Side-chain preferences of a minibinder against a Fido domain protein

The binder covers a largely helical surface on its target, a Fido domain-containing protein from Hyphomicrobiales. Aliphatic and aromatic side chains lie among charged ones on this surface, which extends onto a short strand and neighbouring loops. The binder, a 73-residue miniprotein, meets it mainly through its second and third helices.

Target sequence: MQSLQSEPLWLPTEVVVKINLIHTAALGENHALLFPEKLEGAMMRPRNLWDYEEPDAVSLAVSYMHGIASAHAFEQGNKRTGFDAGFAFLGANGLTIHPEADTELMAVSFIELIERTITTADFEAHLSEYIVPVDI

Starting binder sequence: MTDEERKKAVRKMIKEFERIAKKAKHPKLREFIEMSIEVLKEMLEKGDNPRIILELALGAAFMIRMRGKIYGR

A model of the two together, with the target as the first chain:
Amino acid sequence: MQSLQSEPLWLPTEVVVKINLIHTAALGENHALLFPEKLEGAMMRPRNLWDYEEPDAVSLAVSYMHGIASAHAFEQGNKRTGFDAGFAFLGANGLTIHPEADTELMAVSFIELIERTITTADFEAHLSEYIVPVDI
Amino acid sequence: MTDEERKKAVRKMIKEFERIAKKAKHPKLREFIEMSIEVLKEMLEKGDNPRIILELALGAAFMIRMRGKIYGR
């Protein structure tokens, strides 16, 4: 995927907190942001990547996903919140997932990334195959 | 986009989410969609920043599509 030509629309921390609320409430879990400073740190990782590297949109999305899931800032739903935060970033920036994508495999692959049984590059390559512009 | 256009787009998306929720067969998917709708409506009512509301709505649309494939198989 080609590097971004201009600065993307960044994901607000408040949106990530709302994503956690949606997941935890839907599953009967507790919505609690235990460590706001850890979440803020995770939210800065994609901005740092943008400042010092020439990332594409998928690299930024994965930086959100991995950072949020690994930060453990929420009481519950950290992995689900991180996974969906990356997709929220892509959606806000005019991208979507191809209809033929194997979304169950993507979710499994994300867990493998968090458990470090695949590399970030492996997960990014997989995701990039199916991320397309929304414009029709 | 203006803020009013953003709010109009969000309301249109909420209507679509309501239609999807009615057709959802899996209870976990239906609850996820309904909670997404509830959160978006509350943000609109509170007068939250329309840019933030739209970002969440677009994210929710993506999440609903992903969850529909995971739960609805």
């Amino acid at each position: 995927m080609q590097s971004l030509q201009s600065e993307p629309l960044w994901l607000p921390t408040e949106v990530v907190v709302k994503i956690n609320l949606i997941h935890t409430a839907a599953l009967g879990e507790n919505h609690a942001l235990l460590f706001p400073e850890k979440l803020e740190g995770a939210m800065m990782r994609p901005r740092n990547l943008w400042d010092y590297e020439e990332p594409d949109a998928v690299s930024l999305a994965v930086s959100y996903m991995h950072g949020i899931a690994s930060a453990h800032a929420f009481e519950q739903g950290n992995k689900r919140t991180g996974f969906d935060a990356g997709f929220a970033f892509l959606g806000a920036n005019g991208l979507t997932i191809h209809p033929e994508a194997d979304t169950e495999l993507m979710a499994v692959s994300f867990i493998e990334l968090i458990e470090r049984t695949i590399t970030t590059a492996d997960f990014e390559a997989h995701l990039s195959e199916y991320i397309v512009p929304v414009d029709i | 986009m203006t803020d009013e256009e953003r709010k109009k787009a969000v309301r249109k998306m909420i209507k679509e989410f309501e239609r999807i929720a009615k057709k959802a067969k899996h209870p976990k998917l239906r609850e996820f969609i309904e909670m997404s709708i509830e959160v978006l409506k509350e943000m609109l009512e509170k007068g939250d920043n329309p840019r933030i509301i739209l970002e969440l709505a677009l994210g929710a649309a993506f999440m609903i599509r992903m969850r529909g494939k995971i739960y609805g198989r």

Nothing here is measured: the structures and all effects on binding are computed predictions. Each trial alters the working design, meaning the best binder up to that point. Edited residues always belong to the binder, and the partners they contact belong to the target.

1. Compared with the starting design, the binder carrying Glu31 to Arg and Met66 to Leu shows a gain in predicted affinity. On helix 2, Glu31 only grazes target Ala26, whereas arginine rests against it and donates hydrogen bonds to the backbone of Ala25 and Ala26. On helix 3, leucine keeps methionine's contacts with target Phe83, Phe87 and Thr103 but loses Ile97. The new hydrogen bonds may help, although neither edit is tested alone. Both are carried forward.

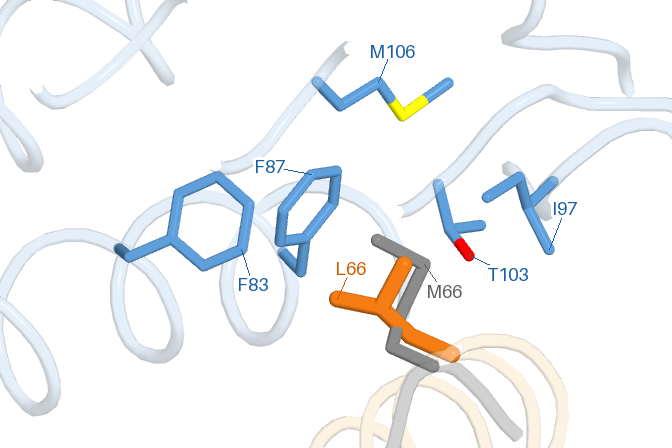
Met66 to Leu, with the old side chain in gray, the new one in orange, and target residues including Phe83, Phe87 and Thr103 in blue. Here and below, any dashes link polar atoms that lie close in one sampled model; the text follows the consensus of the predictions, so the two can differ.

2. For Val39 to Phe, Glu55 to Gln and Leu56 to Gln, the computed outcome is strongly negative for binding. In the working design, Val39 on helix 2 lies against target Lys18, Leu21 and Ile22, while on helix 3 Glu55 meets Pro12 and Leu56 meets Val15 and Lys18. The variant cannot be placed reliably, so crowding at position 39 and lost nonpolar packing at 56 remain conjectures. The edits are dropped.

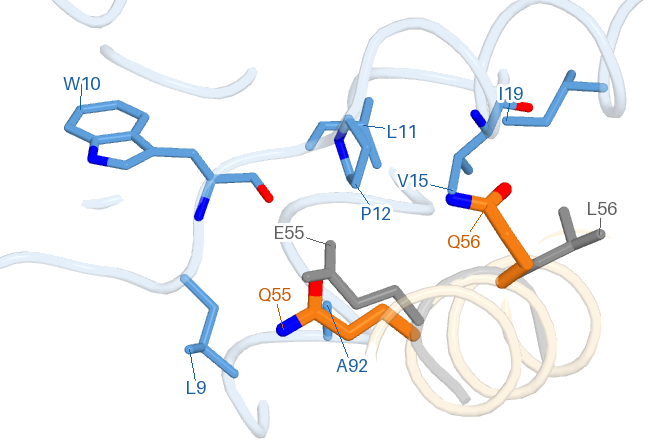
Glu55 to Gln and Leu56 to Gln, overlaid on the earlier design's pose near target Pro12, Val15 and Ile19.

3. The binder with Met35 to Tyr and Leu58 to Val is predicted to be a far weaker hit than the working design, which stands. Flexible Met35 reaches target Ile22, Ala25 and Ala26, but the rigid tyrosine ring retains only the alanines. Valine settles against target Gly91, which leucine merely brushes. Losing Ile22 may contribute, though these modest changes do not readily explain so large a fall.

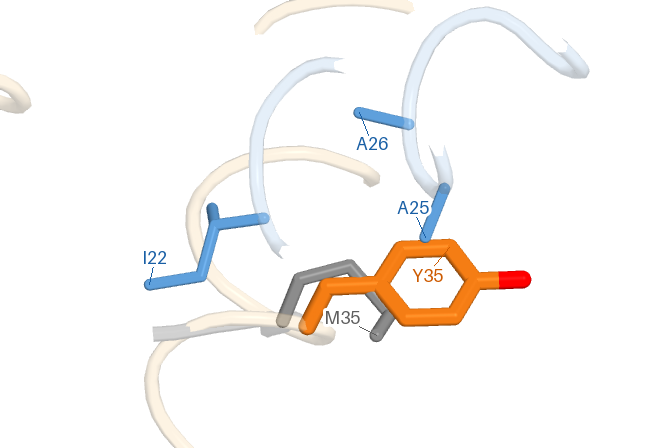
Met35 to Tyr beside target Ile22, Ala25 and Ala26.

4. Modelled binding after Leu56 to Met, Phe62 to Gly and Leu66 to Tyr is much weaker. Methionine preserves the contacts at position 56, and tyrosine trades target Phe87 for a hydrogen bond to the Thr103 backbone. Glycine gives up the ring that covers target Phe87, Gly91, Thr96 and Ile97, and may also loosen helix 3. It is the likeliest cause, though not an isolated one. None of the edits is kept.

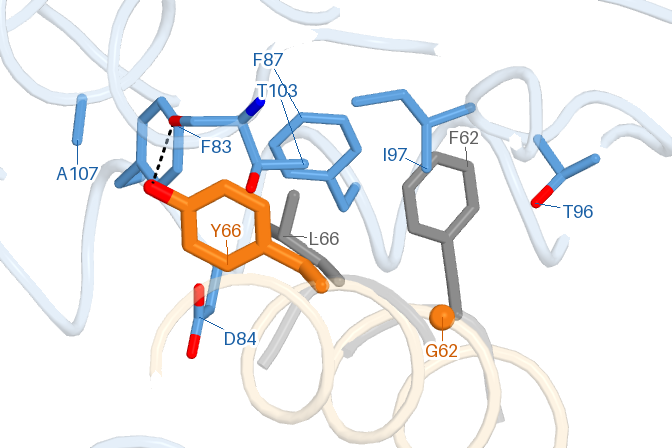
Leu66 to Tyr and Phe62 to Gly, with target Phe83, Phe87, Ile97 and Thr103.

5. Upon changing Glu55 to Phe, Phe62 to Trp and Lys69 to Arg, the complex is expected to form more readily. Where glutamate meets only target Pro12, Phe55 spreads over a hydrophobic patch comprising Leu9 through Pro12, Val15, Ala88, Phe89 and Ala92. Trp62 keeps its predecessor's partners and adds Ile131, while Arg69 hydrogen-bonds to the backbone of Ala101 as well as Pro99. Binder Arg67 also gains a hydrogen bond to His23. Nonpolar burial and polar contacts may both contribute, and all three edits enter the working design.

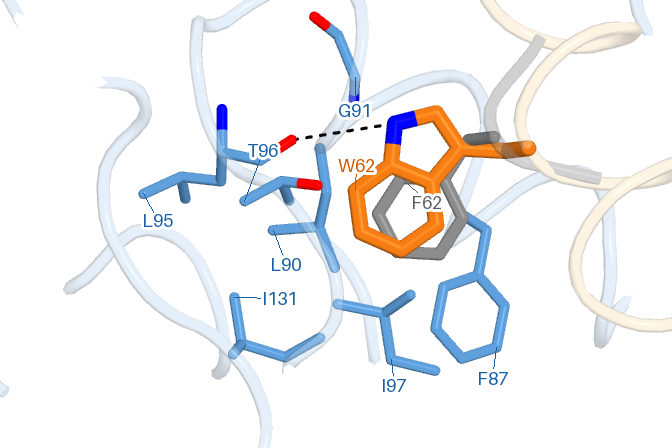
Phe62 to Trp among target Phe87, Gly91, Thr96, Ile97 and Ile131.

6. Relative to the working design, the binder carrying Leu56 to Lys and Ile70 to Val shows a large loss of predicted affinity. Leu56 normally sits against target Val15 and Lys18, while Ile70 hardly reaches Glu104. No dependable pose emerges for the variant, but a positive charge beside a valine and another lysine is plausibly unfavorable. Both edits are set aside.

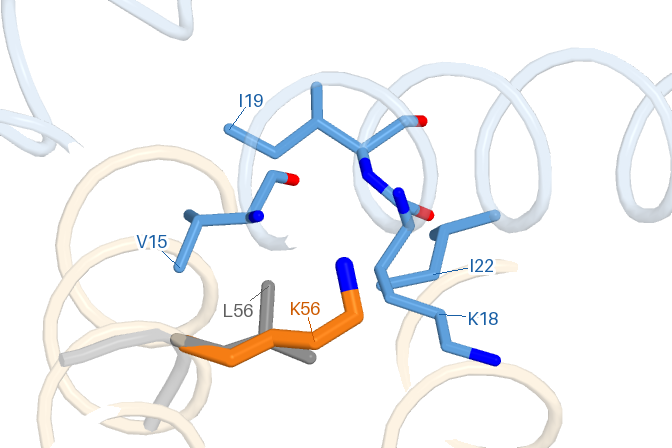
Leu56 to Lys, overlaid on the earlier design's pose beside target Val15, Lys18, Ile19 and Ile22.

7. With Phe32 to Tyr, Phe55 to Leu and Arg67 to Pro, the computed outcome is roughly flat for binding. The binder shifts on the target, and leucine covers less of the hydrophobic patch. Proline forfeits arginine's salt bridge to target Asp84 and hydrogen bond to His23, lying instead against Thr103, Glu104 and Ala107. Tyr32, still beside Ile22 and His23, now hydrogen-bonds to Asp84. Gains and losses may offset one another, and the working design is unchanged.

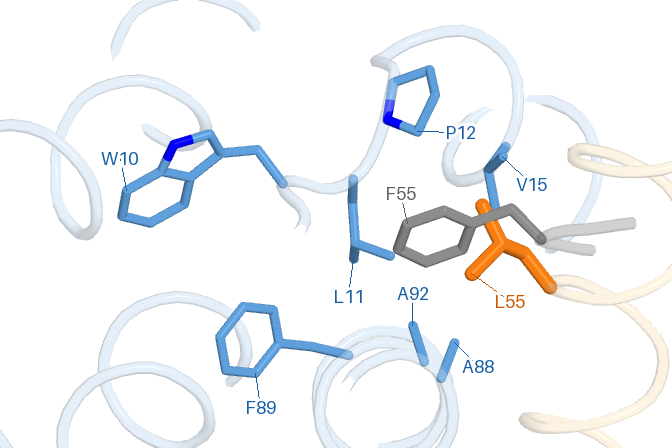
Phe55 to Leu near target Leu11, Pro12, Val15 and Ala92.

8. The binder with Val39 to Phe and Phe55 to Tyr is modelled as a far weaker hit and is not retained. Its position on the target is uncertain, so its contacts cannot be read. A ring may be too bulky where valine meets target Lys18, Leu21 and Ile22, and a hydroxyl may be costly to bury in the patch around Leu11 and Pro12.

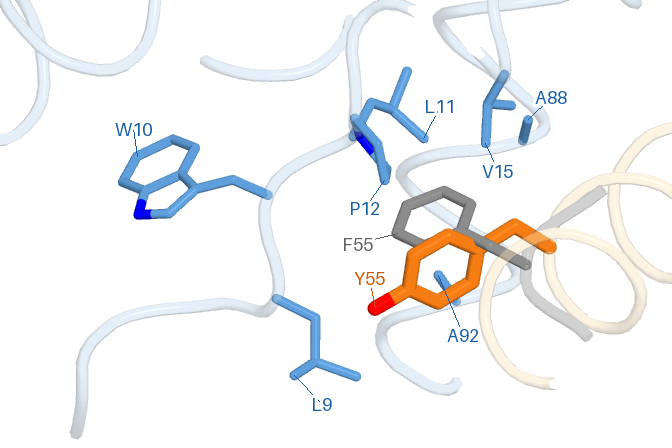
Phe55 to Tyr, with target Leu9, Trp10, Leu11 and Pro12.

9. Predicted binding after Trp62 to Tyr and Leu66 to Met is weaker. Tyrosine hydrogen-bonds to target Leu95 and Thr96 but relinquishes tryptophan's packing with Phe87, Ile97 and Ile131. Methionine adds contacts with target Phe83 and Ile97, while binder Arg67 loses its bond to His23. One reading is that polar bonds at position 62 do not repay the lost hydrophobic contact. The working design stays as it is.

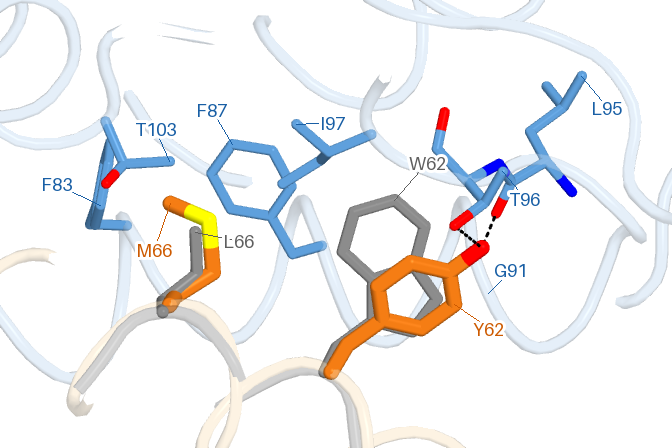
Trp62 to Tyr and Leu66 to Met among target Phe83, Phe87, Leu95, Thr96 and Ile97.

10. Upon changing Ser36 to Lys and Val39 to Thr, the complex is predicted to form far less readily. Both original residues are small and face target Ile22 from helix 2. The variant has no trustworthy bound arrangement, but a long charged chain and a new hydroxyl would presumably suit this nonpolar spot poorly. Neither edit is adopted.

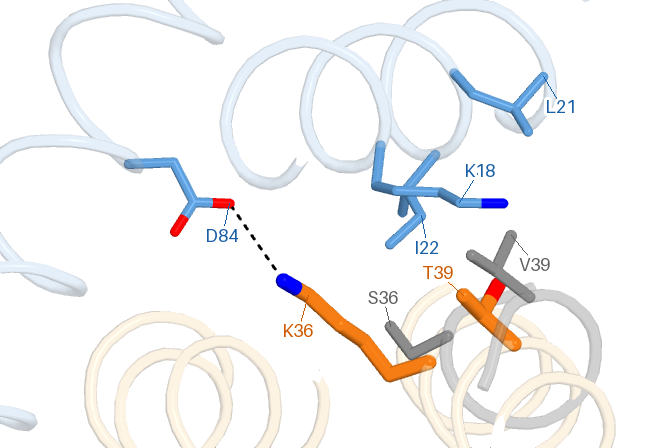
Val39 to Thr and Ser36 to Lys, with target Lys18, Leu21, Ile22 and Asp84.

11. Against the working design, the binder carrying Met35 to Arg and Val39 to Phe shows a steep loss of computed affinity and is discarded. Arginine keeps methionine's contacts with target Ala25 and Ala26, while Phe39 holds Leu21 and Ile22 but loses Lys18. Helix 3 also loses contacts with target Ile19, His23 and Phe89. Every variant so far with Phe39 fares much worse, suggesting that the ring disturbs the binder's seating, although other edits always accompany it.

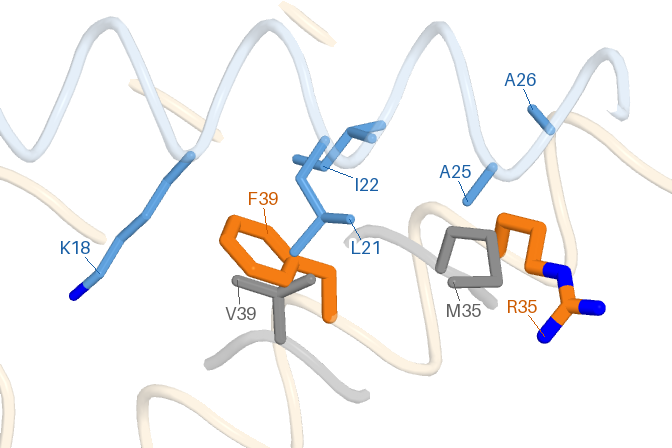
Val39 to Phe and Met35 to Arg along target Lys18, Leu21, Ile22, Ala25 and Ala26.

12. For Trp62 to Phe and Arg67 to Tyr, the computed outcome is positive for binding. The smaller ring at position 62 keeps target Phe87 and Ile97 and exchanges Gly91, Thr96 and Ile131 for Phe83 and Thr103. Tyrosine gives up the Asp84 salt bridge but both leans on and hydrogen-bonds to target His23. Binder Leu56 gains Ile19 and Ile22 as binder Val39 loses Lys18 and Leu21, which may reflect a closer fit of helix 3. Both edits are carried forward.

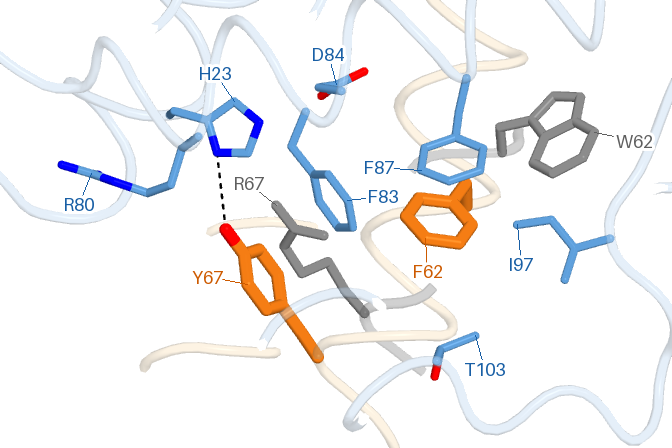
Trp62 to Phe and Arg67 to Tyr, with target His23, Phe83, Asp84 and Phe87.

13. The binder with Ile52 to Phe and Gly59 to Trp is expected to be a much weaker hit than the working design. Phenylalanine meets the same target residues as isoleucine: Pro12, Glu14 and Val15. Glycine scarcely contacts Asp84 and Ala88, whereas tryptophan presses on both and on Ile19, Ile22 and His23. Binder Leu58 meanwhile loses Gly91 and Ala92, so the large ring may wedge helix 3 away despite its added contacts. The edits are dropped.

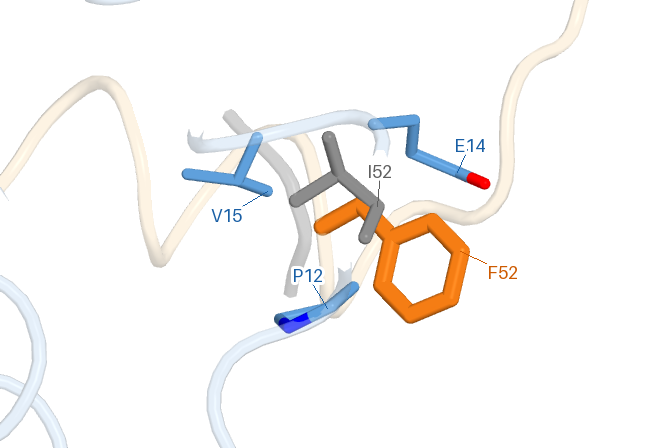
Ile52 to Phe beside target Pro12, Glu14 and Val15.

14. Modelled binding after Leu56 to Trp, Met63 to Asn and Arg73 to Asn is weaker. Tryptophan adds target Val15 to leucine's partners. The shorter, polar Asn63 hydrogen-bonds to the Asp84 backbone but loses methionine's packing with His23 and Phe83, and the edit at the binder's C terminus removes a salt bridge to Glu104. These losses may outweigh any benefit of the larger ring, and the working design is retained.

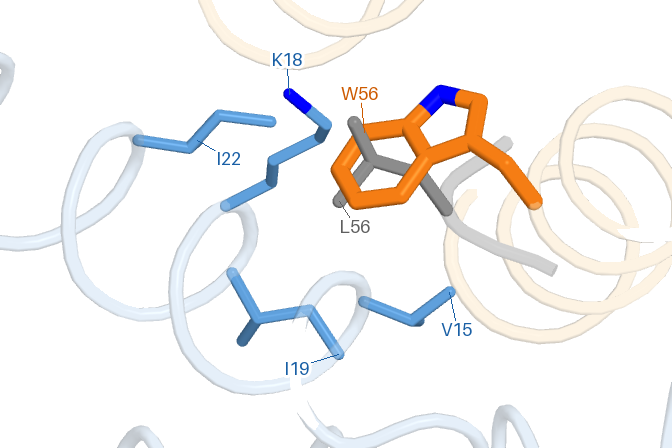
Leu56 to Trp among target Val15, Lys18, Ile19 and Ile22.

15. Upon changing Phe55 to Gly and Gly59 to Ala, the complex is predicted to form more readily. Glycine surrenders the ring's broad hydrophobic contact and only skims the target around Ala88 and Ala92. One helical turn along, alanine sets a methyl group against target Phe87 and Ala88, and binder Met35 gains Leu21 and Ile22. The contacts alone do not fully explain the gain, but two small residues may let the helices lie closer together. Both edits join the working design.

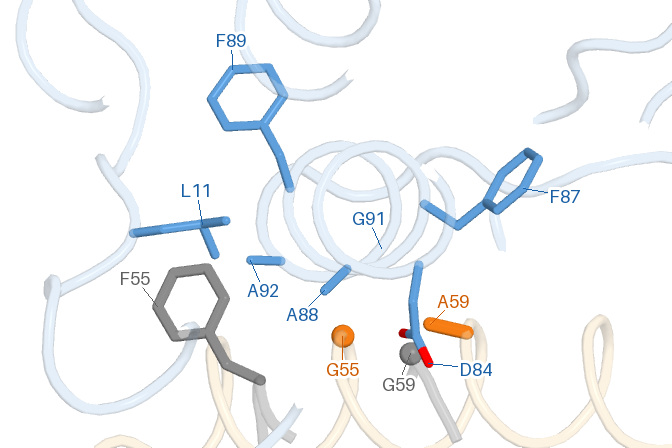
Phe55 to Gly and Gly59 to Ala, with target Leu11, Phe87, Ala88 and Ala92.

16. In comparison with the working design, the binder carrying Lys23 to Glu and Arg31 to Lys shows essentially no change in predicted affinity. Position 23, on helix 1, makes no lasting target contact with either charge. Lys31 still rests on target Ala26 but lacks arginine's backbone hydrogen bond, which suggests that this bond matters little here. The edits are not taken up.

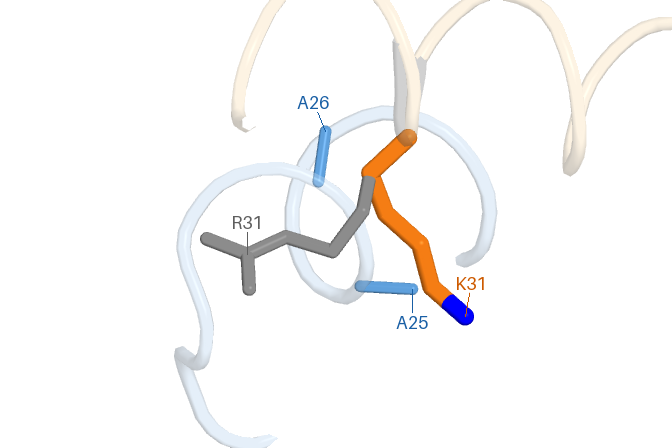
Arg31 to Lys beside target Ala25 and Ala26.

The best design overall comes from trial 15. It differs from the start by Glu31 to Arg, Glu55 to Gly, Gly59 to Ala, Met66 to Leu, Arg67 to Tyr and Lys69 to Arg. It is predicted to bind far better than the start, and its interface is modelled with confidence.

Final binder sequence: MTDEERKKAVRKMIKEFERIAKKAKHPKLRRFIEMSIEVLKEMLEKGDNPRIILGLALAAAFMIRLYGRIYGR

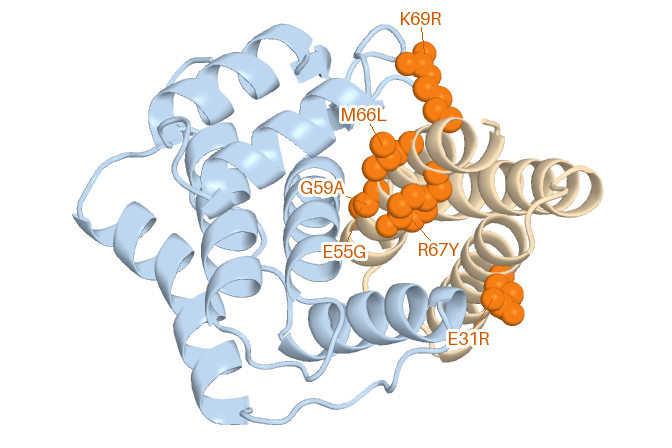
The final complex, with the target in pale blue, the binder in pale orange and the side chains that differ from the start as orange spheres.

The predictions favor a mostly hydrophobic face on binder helix 3. Phe62 covers target Phe83, Phe87 and Ile97, supported by Met63 against His23 and Phe83 and by Leu66 against Thr103 and Ala107. Binder Ile52 and Leu56 supply aliphatic contact with Pro12, Val15 and Ile19. Small residues are favored as a pair at positions 55 and 59, although Phe55 is also accommodated alongside Gly59. Tyr67 offers target His23 both a ring and a hydrogen bond, and a salt bridge to Asp84 appears dispensable. Binder Arg51 and Arg65, neither of them varied, add hydrogen bonds to the target backbone.

On helix 2, the predictions favor nonpolar Phe32, flexible Met35 and compact Val39 around target Ile22, with either arginine or lysine at position 31. They disfavor designs with large rings at 35, 39 or 59, lysine at 36, polar or charged replacements at 39, 56 or 63, and glycine or tyrosine at 62. Because every trial combines edits, these preferences are inferences, but together they point to nonpolar side chains sized to the available space, with hydrogen bonds added where they cost no packing.